Q: The target is 2-amino-4-hydroxy-6-hydroxymethyldihydropteridine pyrophosphokinase from Betaproteobacteria, with this sequence: MPAHLNTAWIGLGANLPSEAGHPADTLRAALQQLGTLPGITLQAASGLYDSAPVDSSGPWYCNQVVRAGTSLDAPALLAALQGIEQAFGRQRPYRNAPRTLDLDVLLFNDEVRTDTQLTLPHPRLHERLFVLMPLAEIDAALPVPGLGTVAALLERLQATAHGQDCRRMAG

The starting nanobody, numbered sequentially along its chain, is: QVQLQESGGGLVQAGGSLRLSCKASGITISDFLMTWYRQAPGKERELVALINGDITAGTVDSVKGRFTISRDNVQNTVYLEMNNLKPEDTAVYYCNARDFITLKNYWGQGTQVTVSS

In silico complex, binder last:
């Protein structure tokens, strides 16, 4: 029987309606698709978070982080995630419209990658409350290569994160 | 009508190499998640490799460094380069195309790979 040898942390975000409904419904649909892929097992999921858009005035995001076990290597996981994004992104009415769904590989085992197409740890992980808050909910003690624990990163960001607004959604 | 046709399988000695091809018709492979799976006798079908977009590709760990997936958009064909083959790689290899919009999966008929010790 295949065994999952790898652990990945995946960030999910949505801020536009989709055919699945509201942004929270979009995240639920994305998780279902991810869970149907062979070689991927969802292990933990944070609650949902509302976050104000960074660098724009658009609608607020619904964000979530999940931990998955996988037999895929990091590039194969990225390929699968991009395919899921394409399914939700193709519901956009014009080219360059804001995306309905964003899926990011935040961490993959303790890997450090500097490729422009897959940088690990995710280069903005330590700068975003909407990443660190849900990640800390499920794995606060997790060491992030070169950066410290998730808990320590969150504490530092909260002390300096003027203009970021992120809160756990009820329910 | 979507068709995926695998070819390139056969009998090879351990340590050898094979290149599998999956020629597609009725779809444009660049719009799909293209995947190789394999199924050994008495076992469940398992993922081997995935490719999406021009350069995003990867494998499962068990074949990392030995297998490489690629595509040729002009020939509408996906390839699996298999090197340093082991008896454990013996299986029927299937090509799959997943439509991210309709969520449909399309499967080829498979090609047999047999690796002798």
């Amino acid at each position: 029987m295949p065994a999952h040898l790898n652990t990945a942390w995946i960030g999910l975000g949505a801020n536009l309606p989709s055919e699945a409904g509201h942004p929270a419904d979009t995240l639920r649909a994305a998780l279902q698709q991810l869970g149907t892929l062979p070689g991927i097992t969802l292990q933990a999921a944070s609650g949902l978070y509302d976050s104000a858009p960074v660098d724009s005035s658009g609608p607020w995001y619904c964000n979530q982080v999940v931990r998955a076990g996988t037999s895929l290597d990091a590039p194969a996981l990225l390929a699968a995630l991009q395919g899921i994004e394409q399914a939700f992104g193709r519901q956009r009415p014009y080219r360059n419209a804001p995306r309905t769904l964003d899926l990011d590989v935040l961490l993959f085992n303790d890997e450090v990658r500097t490729d422009t197409q897959l940088t690990l740890p995710h280069p903005r992980l330590h700068e975003r409350l909407f990443v660190l808050m849900p990640l800390a909910e499920i794995d606060a003690a997790l060491p992030v290569p070169g950066l410290g624990t998730v808990a320590a990163l969150l504490e530092r960001l909260q002390a300096t994160a003027h203009g970021q607004d992120c809160r756990r959604m009820a329910g | 009508q979507v068709q995926l046709q695998e070819s390139g399988g056969g009998l090879v000695q351990a340590g050898g190499s094979l290149r599998l091809s999956c020629k597609a018709s009725g779809i444009t492979i660049s719009d799909f998640l293209m995947t190789w799976y394999r199924q050994a006798p008495g076992k469940e079908r398992e993922l081997v490799a995935l490719i999406n977009g021009d350069i995003t590709a990867g494998t499962v760990d068990s074949v990392k460094g030995r297998f490489t997936i690629s595509r040729d958009n002009v020939q509408n064909t996906v390839y699996l380069e298999m090197n340093n083959l082991k008896p454990e790689d013996t299986a029927v290899y299937y090509c799959n195309a997943r439509d991210f919009i309709t969520l449909k999966n399309y499967w080829g008929q498979g090609t047999q790979v047999t690796v002798s010790s």

A: All structures and binding effects discussed here are computed predictions, not measurements.

Q: What do A57T and T59S do in the binder's CDR2?

A: They make a poorer predicted binder, so the starting design remains the reference. Originally, A57 grazes target P75 and A76, and T59 hydrogen-bonds through its backbone to target D73. The mutant has no reliable pose, leaving its contacts unknown and the two effects inseparable.

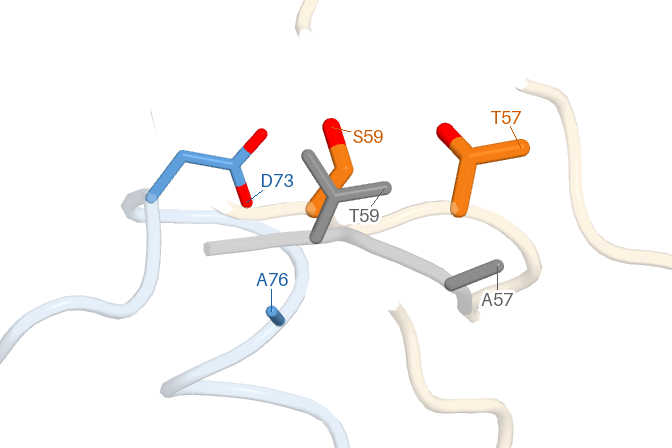
T59S and A57T near target D73 and A76, with old side chains gray, new ones orange and target residues blue. These views use one predicted model apiece and draw its polar contacts as dashes; the description keeps to bonds found in a majority of the models.

Q: What about R98Y, in CDR3?

A: This too is a poorer predicted binder. R98 lies against target L37 in the reference. Tyrosine replaces a flexible, charged chain with a rigid ring, but no dependable pose emerges to explain the result.

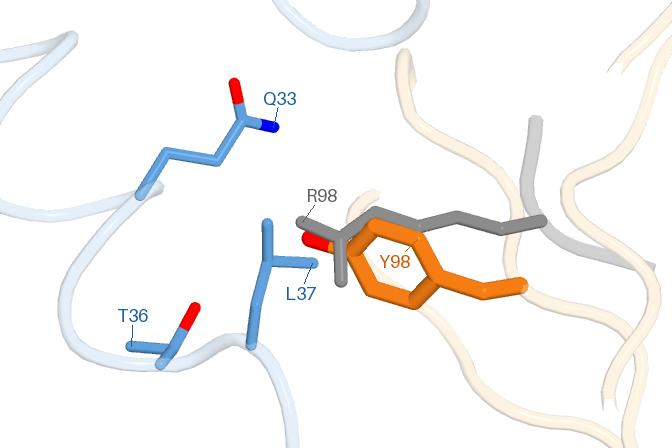
R98Y beside target Q33, T36 and L37.

Q: And L50I in CDR2 with F100W in CDR3?

A: The pair gives a poorer predicted binder. L50 rests on target L72 and A76, while F100 covers G83, I84 and A87 on a target helix. Altered branching or a bigger ring might disturb these nonpolar contacts, though the mutant's placement is too uncertain to tell.

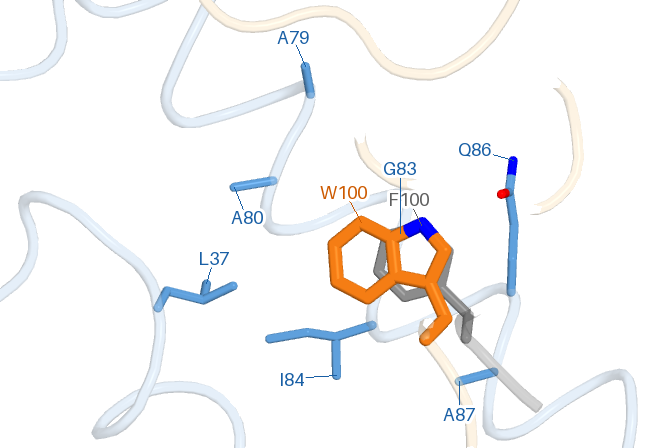
F100W with target L37, G83, I84, A87 and their neighbors.

Q: How does D54Q, in CDR2, fare?

A: It is a better predicted binder and becomes the reference. D54 has no lasting target contact, whereas Q54 lies against target Q82 and hydrogen-bonds to it. Framework K64 also gains contact with target D73. A neutral amide, able to both donate and accept hydrogen bonds, may suit this spot better than an acid.

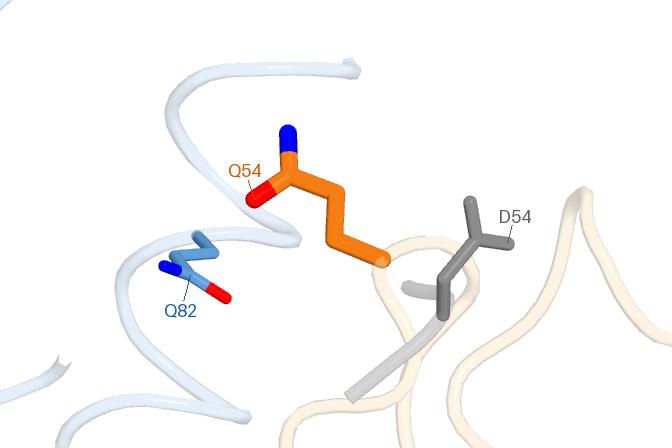
D54Q beside target Q82, with the old binder superimposed on the new pose.

Q: What happens with N52I and T59D, both in CDR2?

A: The result is a poorer predicted binder, in a shifted pose. N52 hydrogen-bonds to target Q82 and the backbone of A79. Isoleucine's side chain cannot do so, and it sits instead against target L37, P38 and L72. D59 loses the backbone bonds to target D73 and only skims Q82 and Q86. Binder L47, Q54 and T56 lose contacts too. Both positions probably help align CDR2, but their effects are not separated.

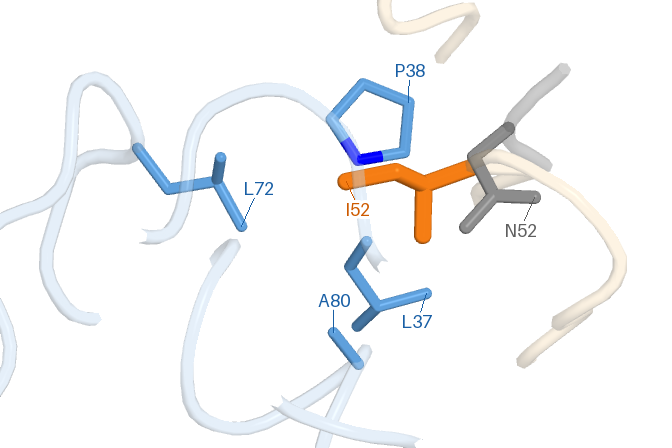
N52I near target L37, P38, L72 and A80, with the old binder superimposed on the new pose.

Q: Suppose A57S in CDR2 is combined with D99L in CDR3?

A: That makes a much better predicted binder, and both mutations enter the reference. Their own contacts explain little: S57 brushes target P75, A76 and A79 as alanine does, and L99 has no steady partner where D99 grazes target R90.

The neighbors change more. Binder F100 and I101 both gain contact with target Q33, I101 adding a backbone hydrogen bond, while they give up A87 and R90, respectively. Binder L50 leaves target L72. CDR3 may be settling more favorably, though neither mutation can be credited alone.

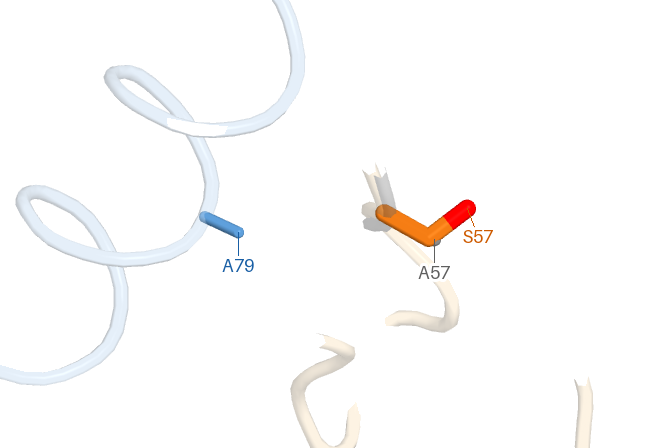
A57S beside target A79.

Q: What comes of F100M and I101V in CDR3?

A: A much poorer predicted binder. F100 spans target Q33, L37, G83 and I84; methionine packs only against L37 and G83, though its backbone bonds to Q33. I101 contacts target Q33, A87 and F88, but valine keeps just A87 and loses the backbone bond. The slimmer pair probably covers this largely nonpolar patch too thinly.

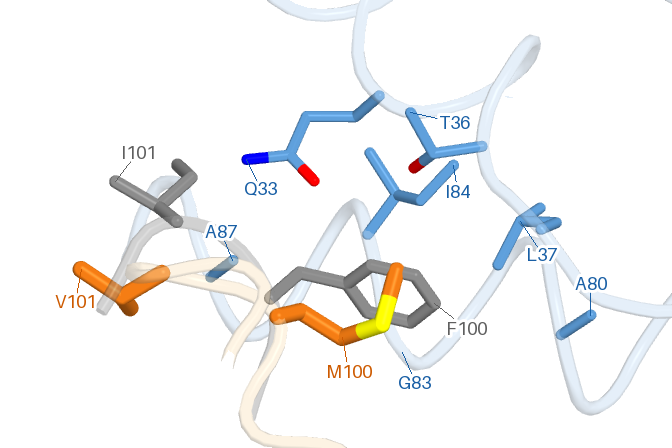
F100M and I101V facing target Q33, L37, G83, I84, A87 and nearby residues.

Q: How about I55H in CDR2 together with R98Y in CDR3?

A: This design is a better predicted binder and takes over as the reference. I55 only grazes target Q117, and H55 has no stable contact. Y98 hydrogen-bonds to target T36, as R98 does by this stage, so the contacts do not explain the gain. Since R98Y alone does worse in the starting design, either H55 supplies the benefit or tyrosine's effect depends on the other mutations.

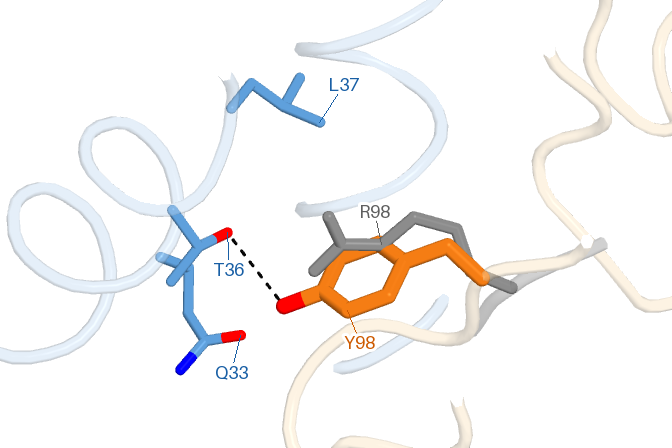
R98Y alongside target Q33, T36 and L37.

Q: What if Y98R and L99D restore the original CDR3?

A: The reversal yields a poorer predicted binder. R98 keeps the bond to target T36 and adds packing against T36 and L37, while D99 has no steady contact and L99 only grazes target R90. Binder I101, however, returns to R90, losing target F88 and its backbone bond to Q33. That bond first appears in the design introducing L99, which suggests, without isolating it, that position 99 influences how the loop sits.

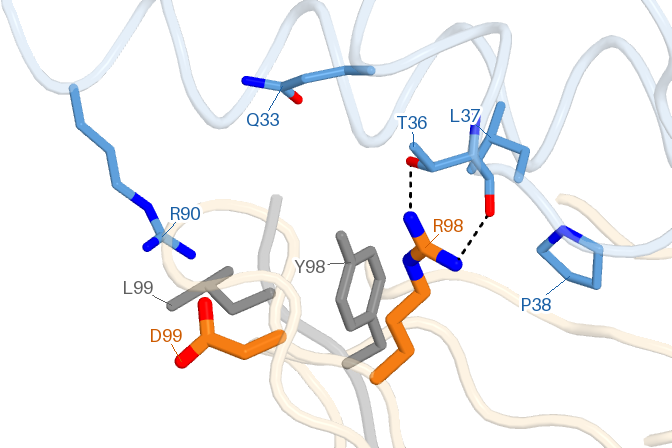
Y98R and L99D with target Q33, T36, L37, P38 and R90.

Q: And T59S by itself?

A: It is about as good a predicted binder as the reference, which stays. Serine retains the bonds to target D73, and binder Y98 picks up target L37. Because those bonds use the binder's backbone, threonine's methyl group seems dispensable. This points toward A57T as the trouble in the first design, although the background differs.

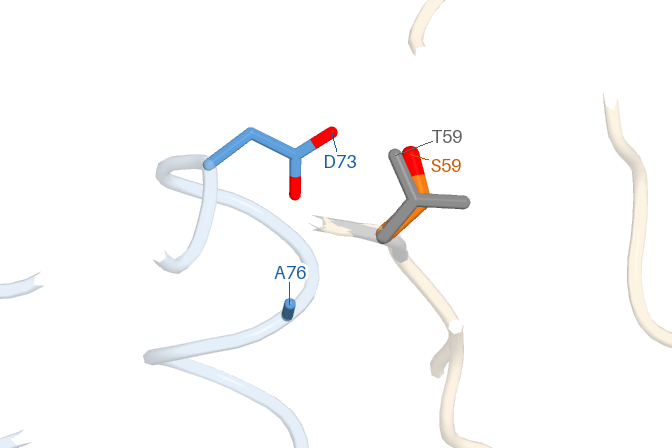
T59S near target D73 and A76.

Q: What do L50N and S57T do in CDR2?

A: Together they make a far poorer predicted binder. L50 rests on target A76 and A79, and S57 brushes those residues and P75. The mutant cannot be placed with confidence. A polar amide may be ill suited to the alanines, and a branched threonine may crowd the helix. Both designs with T57 do worse, but each carries a second mutation.

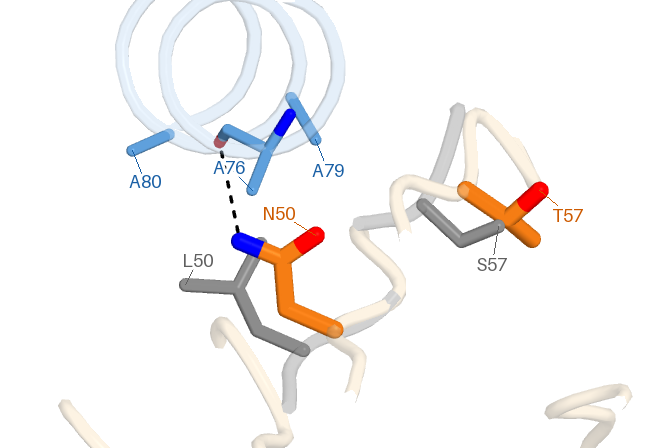
L50N and S57T beside target A76, A79 and A80.

Q: How does F100L alone compare?

A: Leucine at this CDR3 position gives a poorer predicted binder. It keeps target G83 and I84 but loses Q33 and L37. Elsewhere, binder Y37 leaves target P38, Q54 trades target Q82 for Q86, and L103 gains target T36. Being hydrophobic is apparently not enough; the broad ring seems to bridge the patch better.

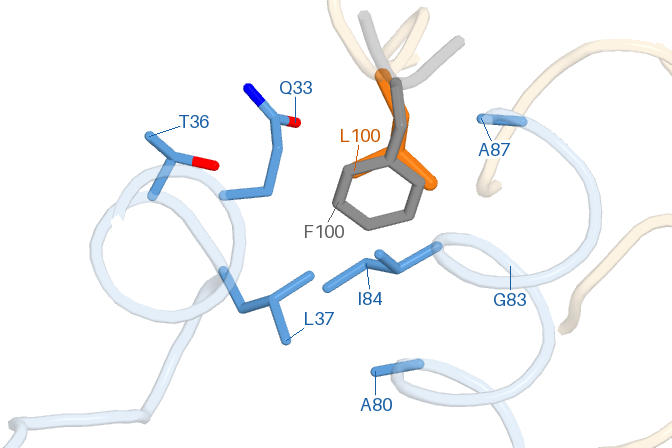
F100L among target Q33, L37, G83, I84 and surrounding residues.

Q: What about Q54N in CDR2?

A: It is neither a better nor a poorer predicted binder, and the reference is kept. Q54 now leans on target Q82 without a hydrogen bond, and the shorter asparagine just skims it, while binder Y98 gains target L37. The earlier benefit may therefore owe more to replacing aspartate's charge than to glutamine's reach.

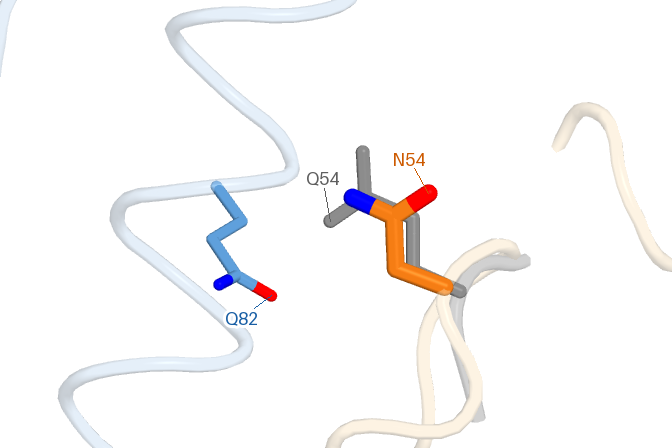
Q54N next to target Q82.

Q: And Y98K with F100Y in CDR3?

A: A far poorer predicted binder results. K98 only brushes target T36, losing tyrosine's hydrogen bond. Y100 bonds to the backbone of target A80 and covers G83, I84 and A87, but gives up Q33 and L37. Binder Q54 also loses target Q82, and framework D61 loses its backbone bond to target S71. The added hydroxyl may draw the ring out of place, though lysine could share the responsibility.

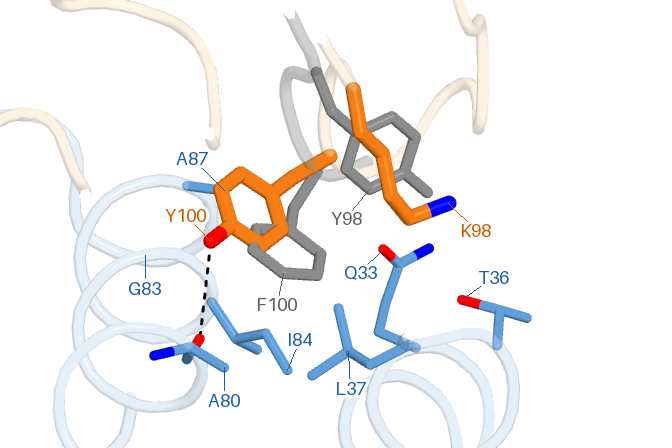
F100Y and Y98K with target Q33, T36, L37, A80, G83, I84 and A87.

Q: What does F100I do?

A: It makes a poorer predicted binder. Isoleucine contacts target G83, I84 and A87 but, like leucine, misses Q33 and L37. Binder L33 and L103 gain target P38 and T36, respectively, while Y37 loses P38 and D61 its backbone bond to S71. Again, a smaller aliphatic side chain seems unable to stand in for the ring.

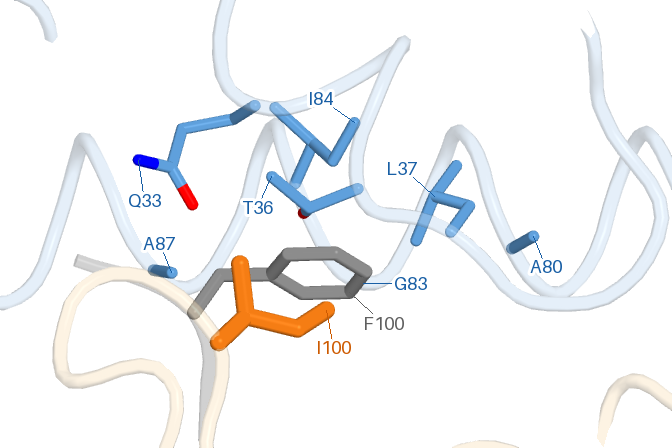
F100I near target Q33, L37, G83, I84, A87 and adjacent residues.

Q: Which design comes out best overall?

A: The one carrying D54Q, I55H, A57S, R98Y and D99L. It is a far better predicted binder than the start, with a confidently modelled interface and this sequence: QVQLQESGGGLVQAGGSLRLSCKASGITISDFLMTWYRQAPGKERELVALINGQHTSGTVDSVKGRFTISRDNVQNTVYLEMNNLKPEDTAVYYCNAYLFITLKNYWGQGTQVTVSS

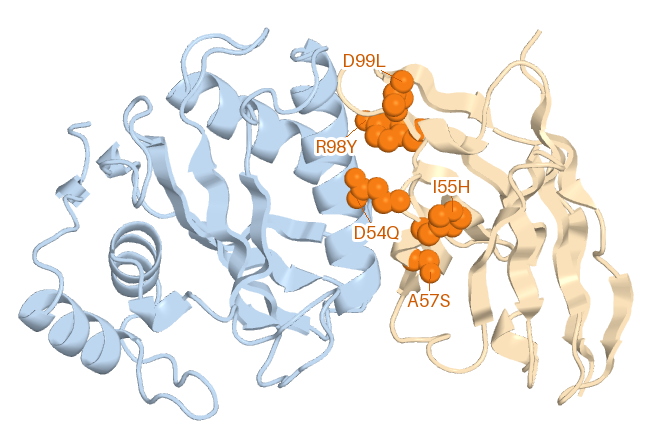
The final complex, with the target pale blue, the binder pale orange and side chains differing from the start as orange spheres.

Q: What does this target want from a binder?

A: In CDR3, the predictions favor phenylalanine at 100, spanning target Q33, L37, G83 and I84, and isoleucine at 101, against A87 and F88 with a backbone bond to Q33. Y98, bonding to target T36, and L99 are favored in combination with the other retained mutations.

In CDR2, they favor nonpolar L50 over target A76 and A79, polar N52 and T56 bonding to Q82, a neutral amide at 54 and a small residue at 57. Either threonine or serine at 59 preserves the backbone bonds to target D73. The framework contributes too, with Y37 and L47 against target P38, and D61 bonding to N6 and S71.

They disfavor aspartate at 54 and leucine or isoleucine at 100. On weaker evidence, from paired mutations only, they also discourage other replacements for F100, shortening I101, replacing L50 or N52, threonine at 57, aspartate at 59 and lysine at 98.